# A minibinder for an ArsR family transcriptional regulator from Candidatus Bathyarchaeota

Target: MSIEEVSRTVKEMKALVENLQCRVEALEKAVKASNISLKVEVPKVVLEKKPLEIRISEDELLGRIILLMKEGFFNDWKTASDVANELIRRCWHPKDLKHIRPSLEQLVILGVLERSKVKRRKGGGFKWVYRKSGNLNLIE

Starting binder: GLGEEIKEVKEELDRVIDRFMRRARRFFPGSFDEVLERFLKGREYYSGSEYSYFREFVELYRELQELKRKLDKLEEIVEKRKRKRR

Backbone model:
């Protein structure tokens, strides 16, 4: 058994462990996000003086998007593609990237995000961009 | 969903642990399990120049076991949530 073989094995195992650590940390965040309770104050909920409470359990994609928002990712306008790339960068492995835009739209409906149109550089038309709603007041 | 993703990572972790143990036992035949137990219980195994590679293997094993513990805990949380929603 050569010292070079042992050293190579240690390096290989370290890389595998580091990759698994990243993925487990992403899962820990996703589990936490899937059980997040949001309290939102929006002007359209005028008949009740209480914050609107939004509970998110078991929708791992919505929870991951909300974590991005809480960390400031949506302080500037972002496209659905920007969101997908950021989730991948964080070792969060969404199984269905096509559901990102519908999830963002759901958060707009709930008042958590706001959206705007920007003109596409190619082909004409518009694309949607998203940022944290100015009326959002997160509790906890 | 999230439960499936956790199971996939657990399966990969188990394969990595199996591969790790097979390789560790090849490098340290006859004594790895005993020394690993002593090291994990806070007793340091001391042997000349081979100690540095053994220490690295033990540290990697400990990291793998902690990841397994975390995944088991996450799986339990998710399974409890599924039962409550029914």
């Amino acid at each position: 058994m050569s010292i070079e073989e042992v050293s190579r094995t240690v390096k290989e195992m370290k890389a595998l462990v580091e990759n698994l650590q990243c993925r487990v940390e992403a899962l820990e965040k996703a589990v936490k996000a899937s059980n997040i309770s949001l309290k939102v104050e929006v002007p359209k909920v005028v008949l009740e003086k209480k914050p609107l409470e939004i509970r998110i359990s078991e929708d791992e994609l919505l929870g991951r998007i909300i974590l991005l928002m809480k960390e400031g990712f949506f302080n500037d306008w972002k496209t659905a593609s920007d969101v997908a790339n950021e989730l991948i960068r964080r070792c969060w492995h969404p199984k269905d990237l096509k559901h990102i835009r519908p999830s963002l739209e759901q958060l707009v409906i709930l008042g958590v995000l706001e959206r705007s149109k920007v003109k596409r550089r190619k082909g004409g038309g518009f694309k949607w961009v998203y940022r944290k709603s100015g009326n959002l007041n997160l509790i906890e | 969903g999230l439960g499936e993703e956790i199971k996939e990572v657990k399966e990969e972790l188990d394969r990595v642990i199996d591969r790790f143990m097979r390789r560790a036992r090849r490098f340290f035949p006859g004594s790895f399990d005993e020394v690993l137990e002593r090291f994990l219980k806070g007793r340091e195994y001391y042997s000349g120049s081979e100690y540095s590679y053994f220490r690295e293997f033990v540290e990697l094993y400990r990291e793998l076991q902690e990841l397994k513990r975390k995944l088991d805990k996450l799986e339990e949380i998710v399974e409890k949530r599924k039962r409550k929603r029914r």

All structures and outcomes here are computed, with each change judged from a predicted interface rather than measured.

## Helix 3 and its neighbors

The first variant changes the binder from V to I at position 16, E to F at 56, L to V at 60 and R to F at 81. V16, E56 and L60 rest on target L20, V10 and K14/V17, respectively, while R81 hydrogen-bonds to target S34 and the V31 backbone. The variant underperforms badly in silico, with no reliable pose. Phenylalanine cannot make the arginine's hydrogen bonds, which may contribute.

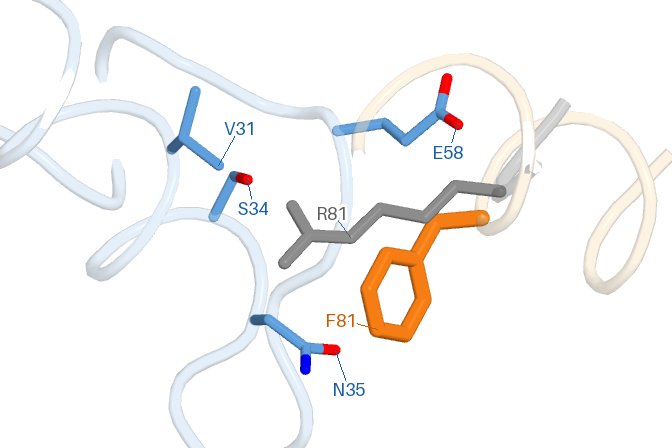
R to F at 81, overlaid on the earlier pose near target V31, S34 and N35, with the old side chain gray, the new orange and the target blue. In every panel, a dashed line is a polar contact in that particular model; the text counts only contacts that most of the models share.

Next come E to A at 5, L to F at 60, L to A at 64 and K to R at 82. Binder E5 pairs with target R64, both leucines touch target V17, and K82 has no stable partner. Predicted binding is severely impaired. F60 keeps its contacts, but the alanines give up the salt bridge and position 64's packing, the likelier costs.

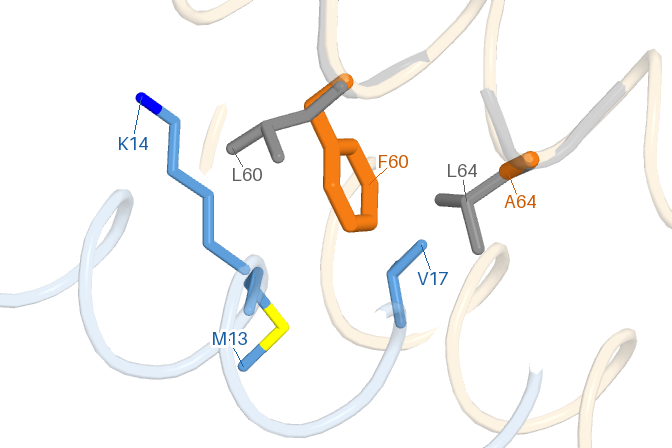
L to F at 60 and L to A at 64 near target M13, K14 and V17, with the old binder overlaid on the new pose.

Another variant combines E to Y at 56, E to L at 63, L to I at 74 and R to S at 81. The original residues meet target V10, V17, L27/E28/V31 and V31/S34/N35, respectively. It underperforms heavily in silico and finds no dependable pose. Serine is probably too short to replace R81, though no substitution is isolated.

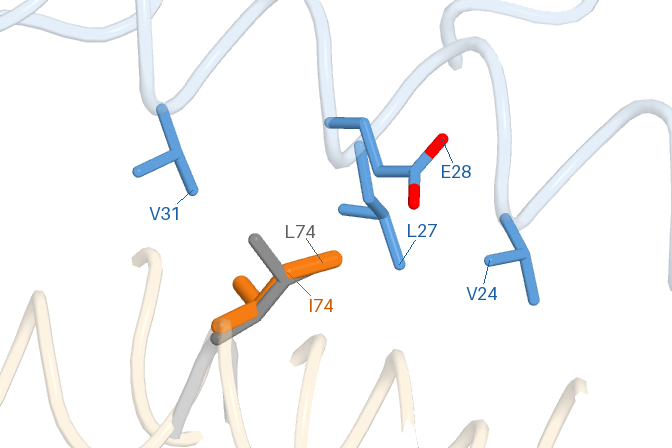
L to I at 74, overlaid on the earlier pose beside target V24, L27, E28 and V31.

L to I at 2, F to Y at 20, L to W at 60 and I to Y at 77 alter residues lying against target A30/V31, M13, K14/V17 and, faintly, V31. A large impairment of binding is predicted. The binder docks differently: W60 meets target M13 and V17, I2 only grazes target V31, and neither tyrosine finds a lasting partner. The new shapes may not fit the original arrangement together.

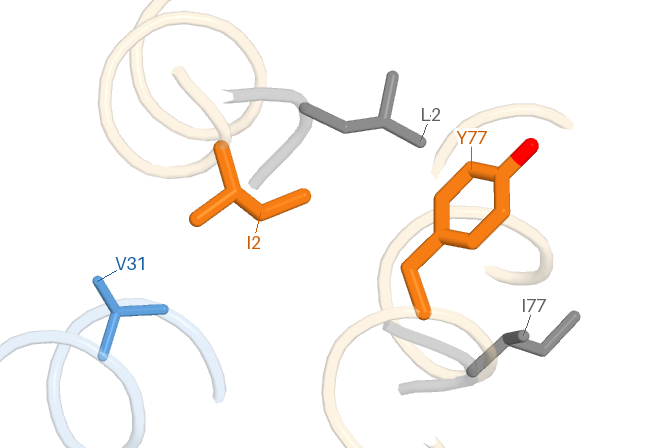
L to I at 2 and I to Y at 77 near target V31, with the old binder overlaid on the new pose.

Now take L to N at 13, E to H at 63 and K to R at 70. Binder L13 brushes target L20, E63 lies on target V17, and K70 on target V24. This variant outperforms the start in silico and becomes the parent sequence. N13 packs against target L20, while H63 and R70 keep the old packing and add a hydrogen bond to target Q21 and a salt bridge to target E28. Both plausibly help by covering a valine while reaching its polar neighbor.

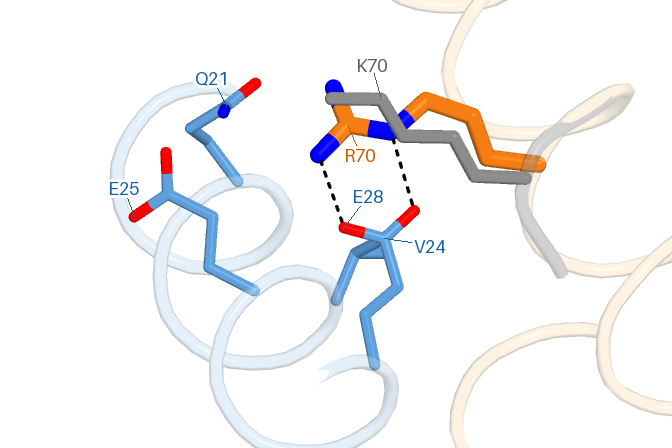
K to R at 70, with target Q21, V24, E25 and E28.

## The helix 1 tip and the central contacts

The next substitutions are L to W at 2, F to T at 27 and R to I at 70. In the parent sequence, L2 touches target A30, V31, E58 and D59, F27 covers target M1 and V6, and R70 pairs with target E28. They are predicted to impair binding. W2 gains target L27 and R64 but leaves V31, and T27 keeps its partners with a smaller surface. I70 still packs but cannot form the salt bridge, a plausible cost.

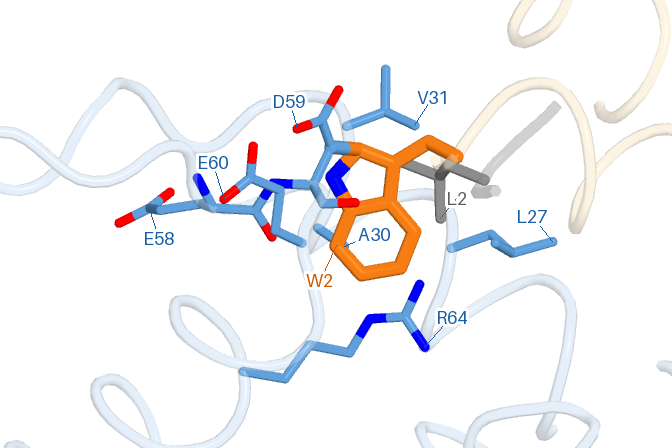
L to W at 2, among target L27, A30, V31, E58, D59, E60 and R64.

G to K at 1, L to W at 60 and H to T at 63 replace a glycine skimming target D59, the leucine on target K14/V17 and the histidine bonded to target Q21. The result underperforms in silico. K1 finds no partner, and W60 spreads onto target V10 and M13, but T63 loses the hydrogen bond. The extra aromatic contact evidently does not compensate, and may itself be unhelpful.

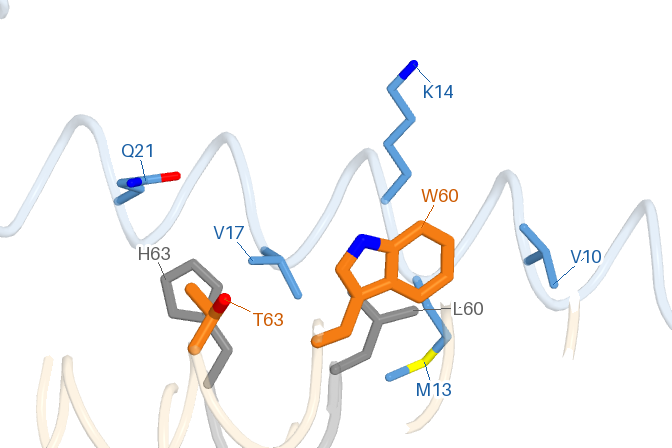
L to W at 60 and H to T at 63, with target V10, M13, K14, V17 and Q21.

Then come E to I at 50, L to K at 64, R to W at 70 and V to A at 78. E50 is free of the target, L64 sits on target V17, R70 on target V24/E28, and V78 grazes target V31. Binding is predicted to suffer greatly, and no convincing pose emerges. Putting charge beside a hydrophobic valine while removing the salt bridge could explain it.

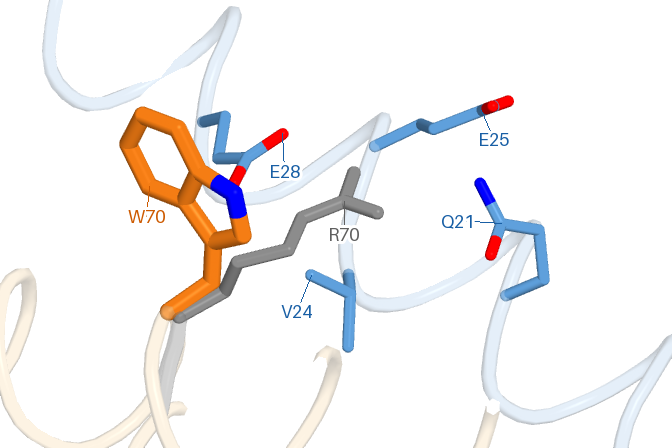
R to W at 70, overlaid on the earlier pose near target Q21, V24, E25 and E28.

## Around target L27 and E28

Consider E to I at 5, F to Y at 20 and L to E at 74, where the old residues contact target R64, M13 and L27/E28/V31, respectively. The variant performs about level in silico, so the parent sequence stays. I5 trades the salt bridge for packing on target L27, and Y20 extends to target T9, E12 and L16. Those gains may offset placing binder E74 near the like-charged target E28.

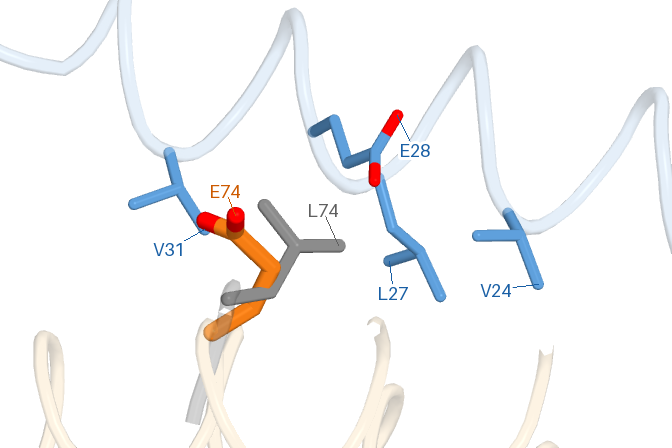
L to E at 74, with target V24, L27, E28 and V31.

N to M at 13, H to M at 63 and L to H at 74 change residues touching target L20, V17/Q21 and L27/E28/V31. This combination underperforms by a wide margin in silico. The methionines keep the packing, but the bond to target Q21 disappears, and H74 hydrogen-bonds to target E28 while leaving L27. Glutamate at 74 also left L27 without an overall penalty, so that loss alone is an unconvincing explanation.

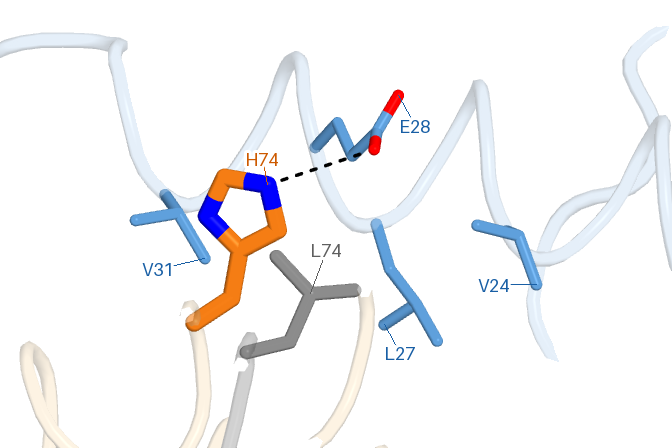
L to H at 74, beside target V24, L27, E28 and V31.

The following variant has L to Y at 2, E to Q at 4, V to Y at 9 and L to M at 71. L2 lies by target A30/V31 and makes a backbone hydrogen bond to target D59, E4 has no partner, V9 touches target R23/L27, and L71 touches target V24. The prediction is impaired binding. Q4 stays free, and Y9 and M71 keep the same partners. Y2 reaches target L27, S34 and E60 but loses the backbone bond, perhaps because its ring displaces the helix tip.

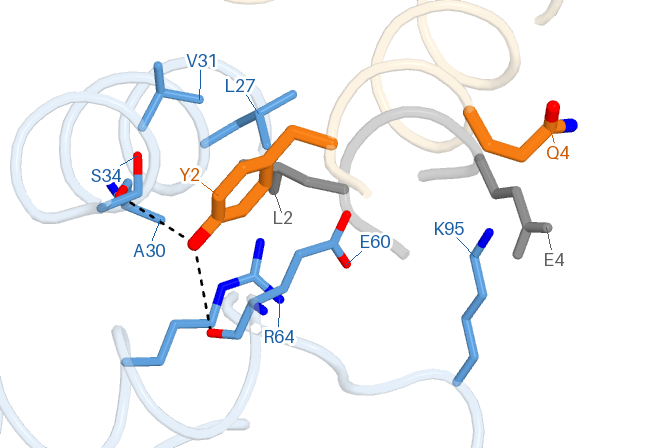
L to Y at 2 and E to Q at 4, with target L27, A30, V31, S34, E60, R64 and K95.

## Along helix 1 and at the ends of the interface

R to K at 26, R to D at 38 and E to D at 50 involve just one contacting residue, binder R26, which pairs with target E5. Predicted binding is essentially unchanged, and the substitutions are not kept. K26 rests on target M1 instead and both aspartates stay clear, suggesting that this salt bridge is dispensable.

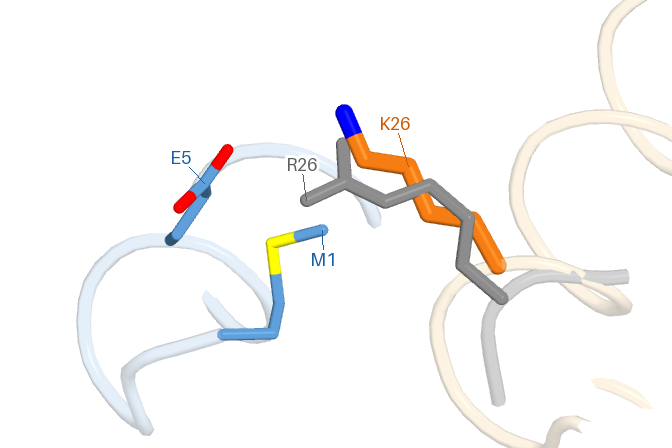
R to K at 26, with target M1 and E5.

Next are E to D at 12, F to L at 20, F to Y at 28 and S to A at 31. Binder E12 lies on target L20 and F20 on target M13, while the others make no stable contact. The set is predicted to improve binding and becomes the parent sequence. D12 pairs with target R23, binder L20 still covers target M13, Y28 brushes target V6, and A31 stays clear. The shorter acid may suit the arginine better, although binder R23 loses its bridge to target E12 and the credit cannot be divided.

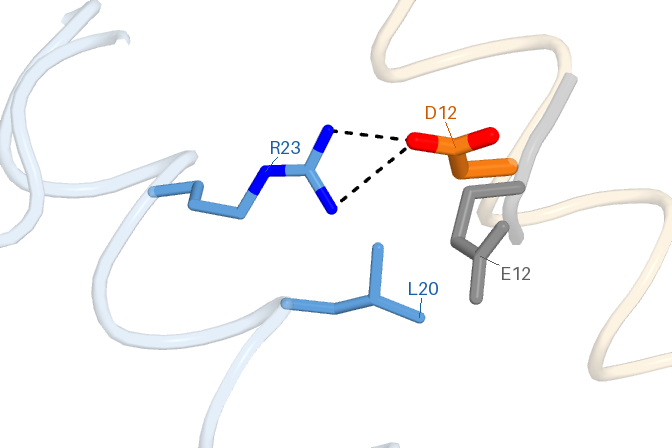
E to D at 12, with target L20 and R23.

Y to L at 53, F to H at 57 and R to Q at 81 affect both ends. Y53 and F57 cover the target's V6/V10 patch, Y53 hydrogen-bonds to target S7, and R81 to target V31 and S34. This variant underperforms in silico. The pose shifts, those hydrogen bonds vanish, and H57 and Q81 make only glancing contact. Binder L2 and E5 also lose their links to target E60 and R64, suggesting that weakened anchors unsettle distant contacts.

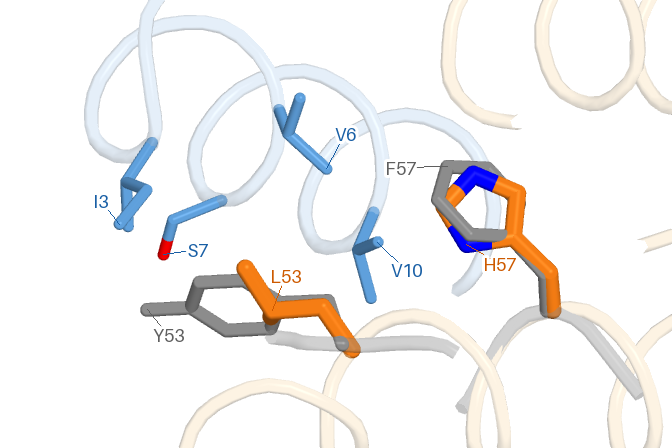
Y to L at 53 and F to H at 57 near target I3, V6, S7 and V10, with the old binder overlaid on the new pose.

With G to S at 1, E to I at 75 and K to E at 82, only the glycine starts in contact, faintly, with target E60. The variant roughly matches the parent sequence in silico and is not kept. None of the new residues engages the target steadily, which probably explains the indifference despite small rearrangements elsewhere.

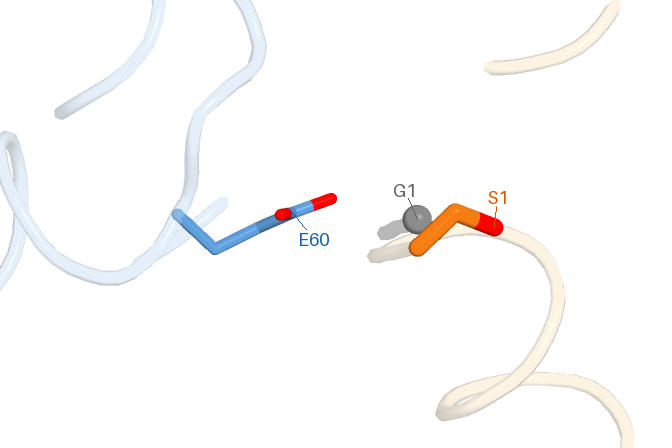
G to S at 1, near target E60.

L to M at 2, F to Y at 27, F to Y at 57 and R to E at 70 replace contacts with target A30/V31/E60, M1/E5/V6/T9, V6/T9/V10 and V24/E28, respectively. Predicted binding is sharply impaired, with no trustworthy pose. Binder E70 would probably repel target E28, and the tyrosine hydroxyls may be awkward to bury.

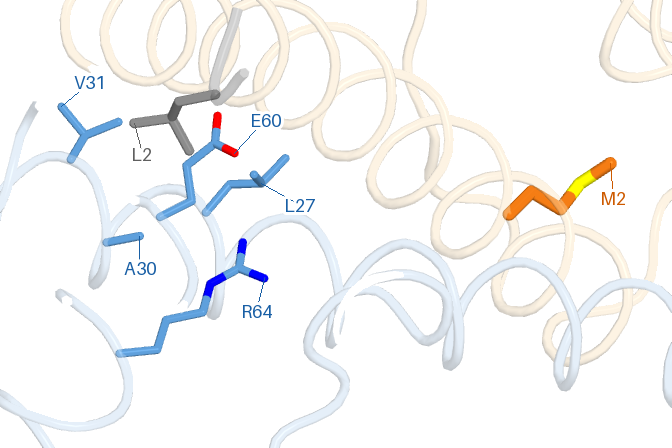
L to M at 2, overlaid on the earlier pose among target L27, A30, V31, E60 and R64.

## The whole interface

The best design has a confidently predicted interface and carries N13, H63 and R70 together with D12, L20, Y28 and A31.

Final binder: GLGEEIKEVKEDNDRVIDRLMRRARRFYPGAFDEVLERFLKGREYYSGSEYSYFREFVELYRHLQELKRRLDKLEEIVEKRKRKRR

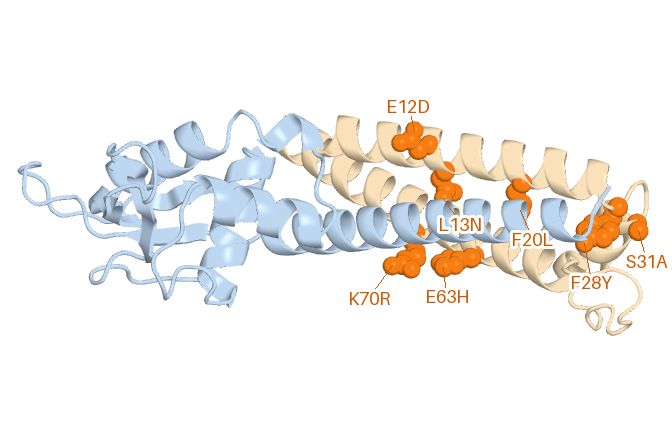
The final complex, with the target pale blue, the binder pale orange and side chains that differ from the start as orange spheres.

The predictions favor covering the target's hydrophobic helical stripe from V6 to V31. Binder F27, Y53 and F57 supply aromatic packing at the V6 end, leucines 60, 64, 67, 71 and 74 follow the stripe, and L2 closes over target A30 and V31. Along the edges, the favored binder residues are polar: D12 for target R23, H63 for target Q21, R70 for target E28, and R81 for target S34 and the V31 backbone.

Since substitutions always came in groups, the cautions are inferences. The predictions disfavor aromatic bulk at binder positions 2 and 60, a tiny or charged residue at 64, and loss of the polar partnerships at 63, 70 and 81. Touching more target residues is not enough by itself.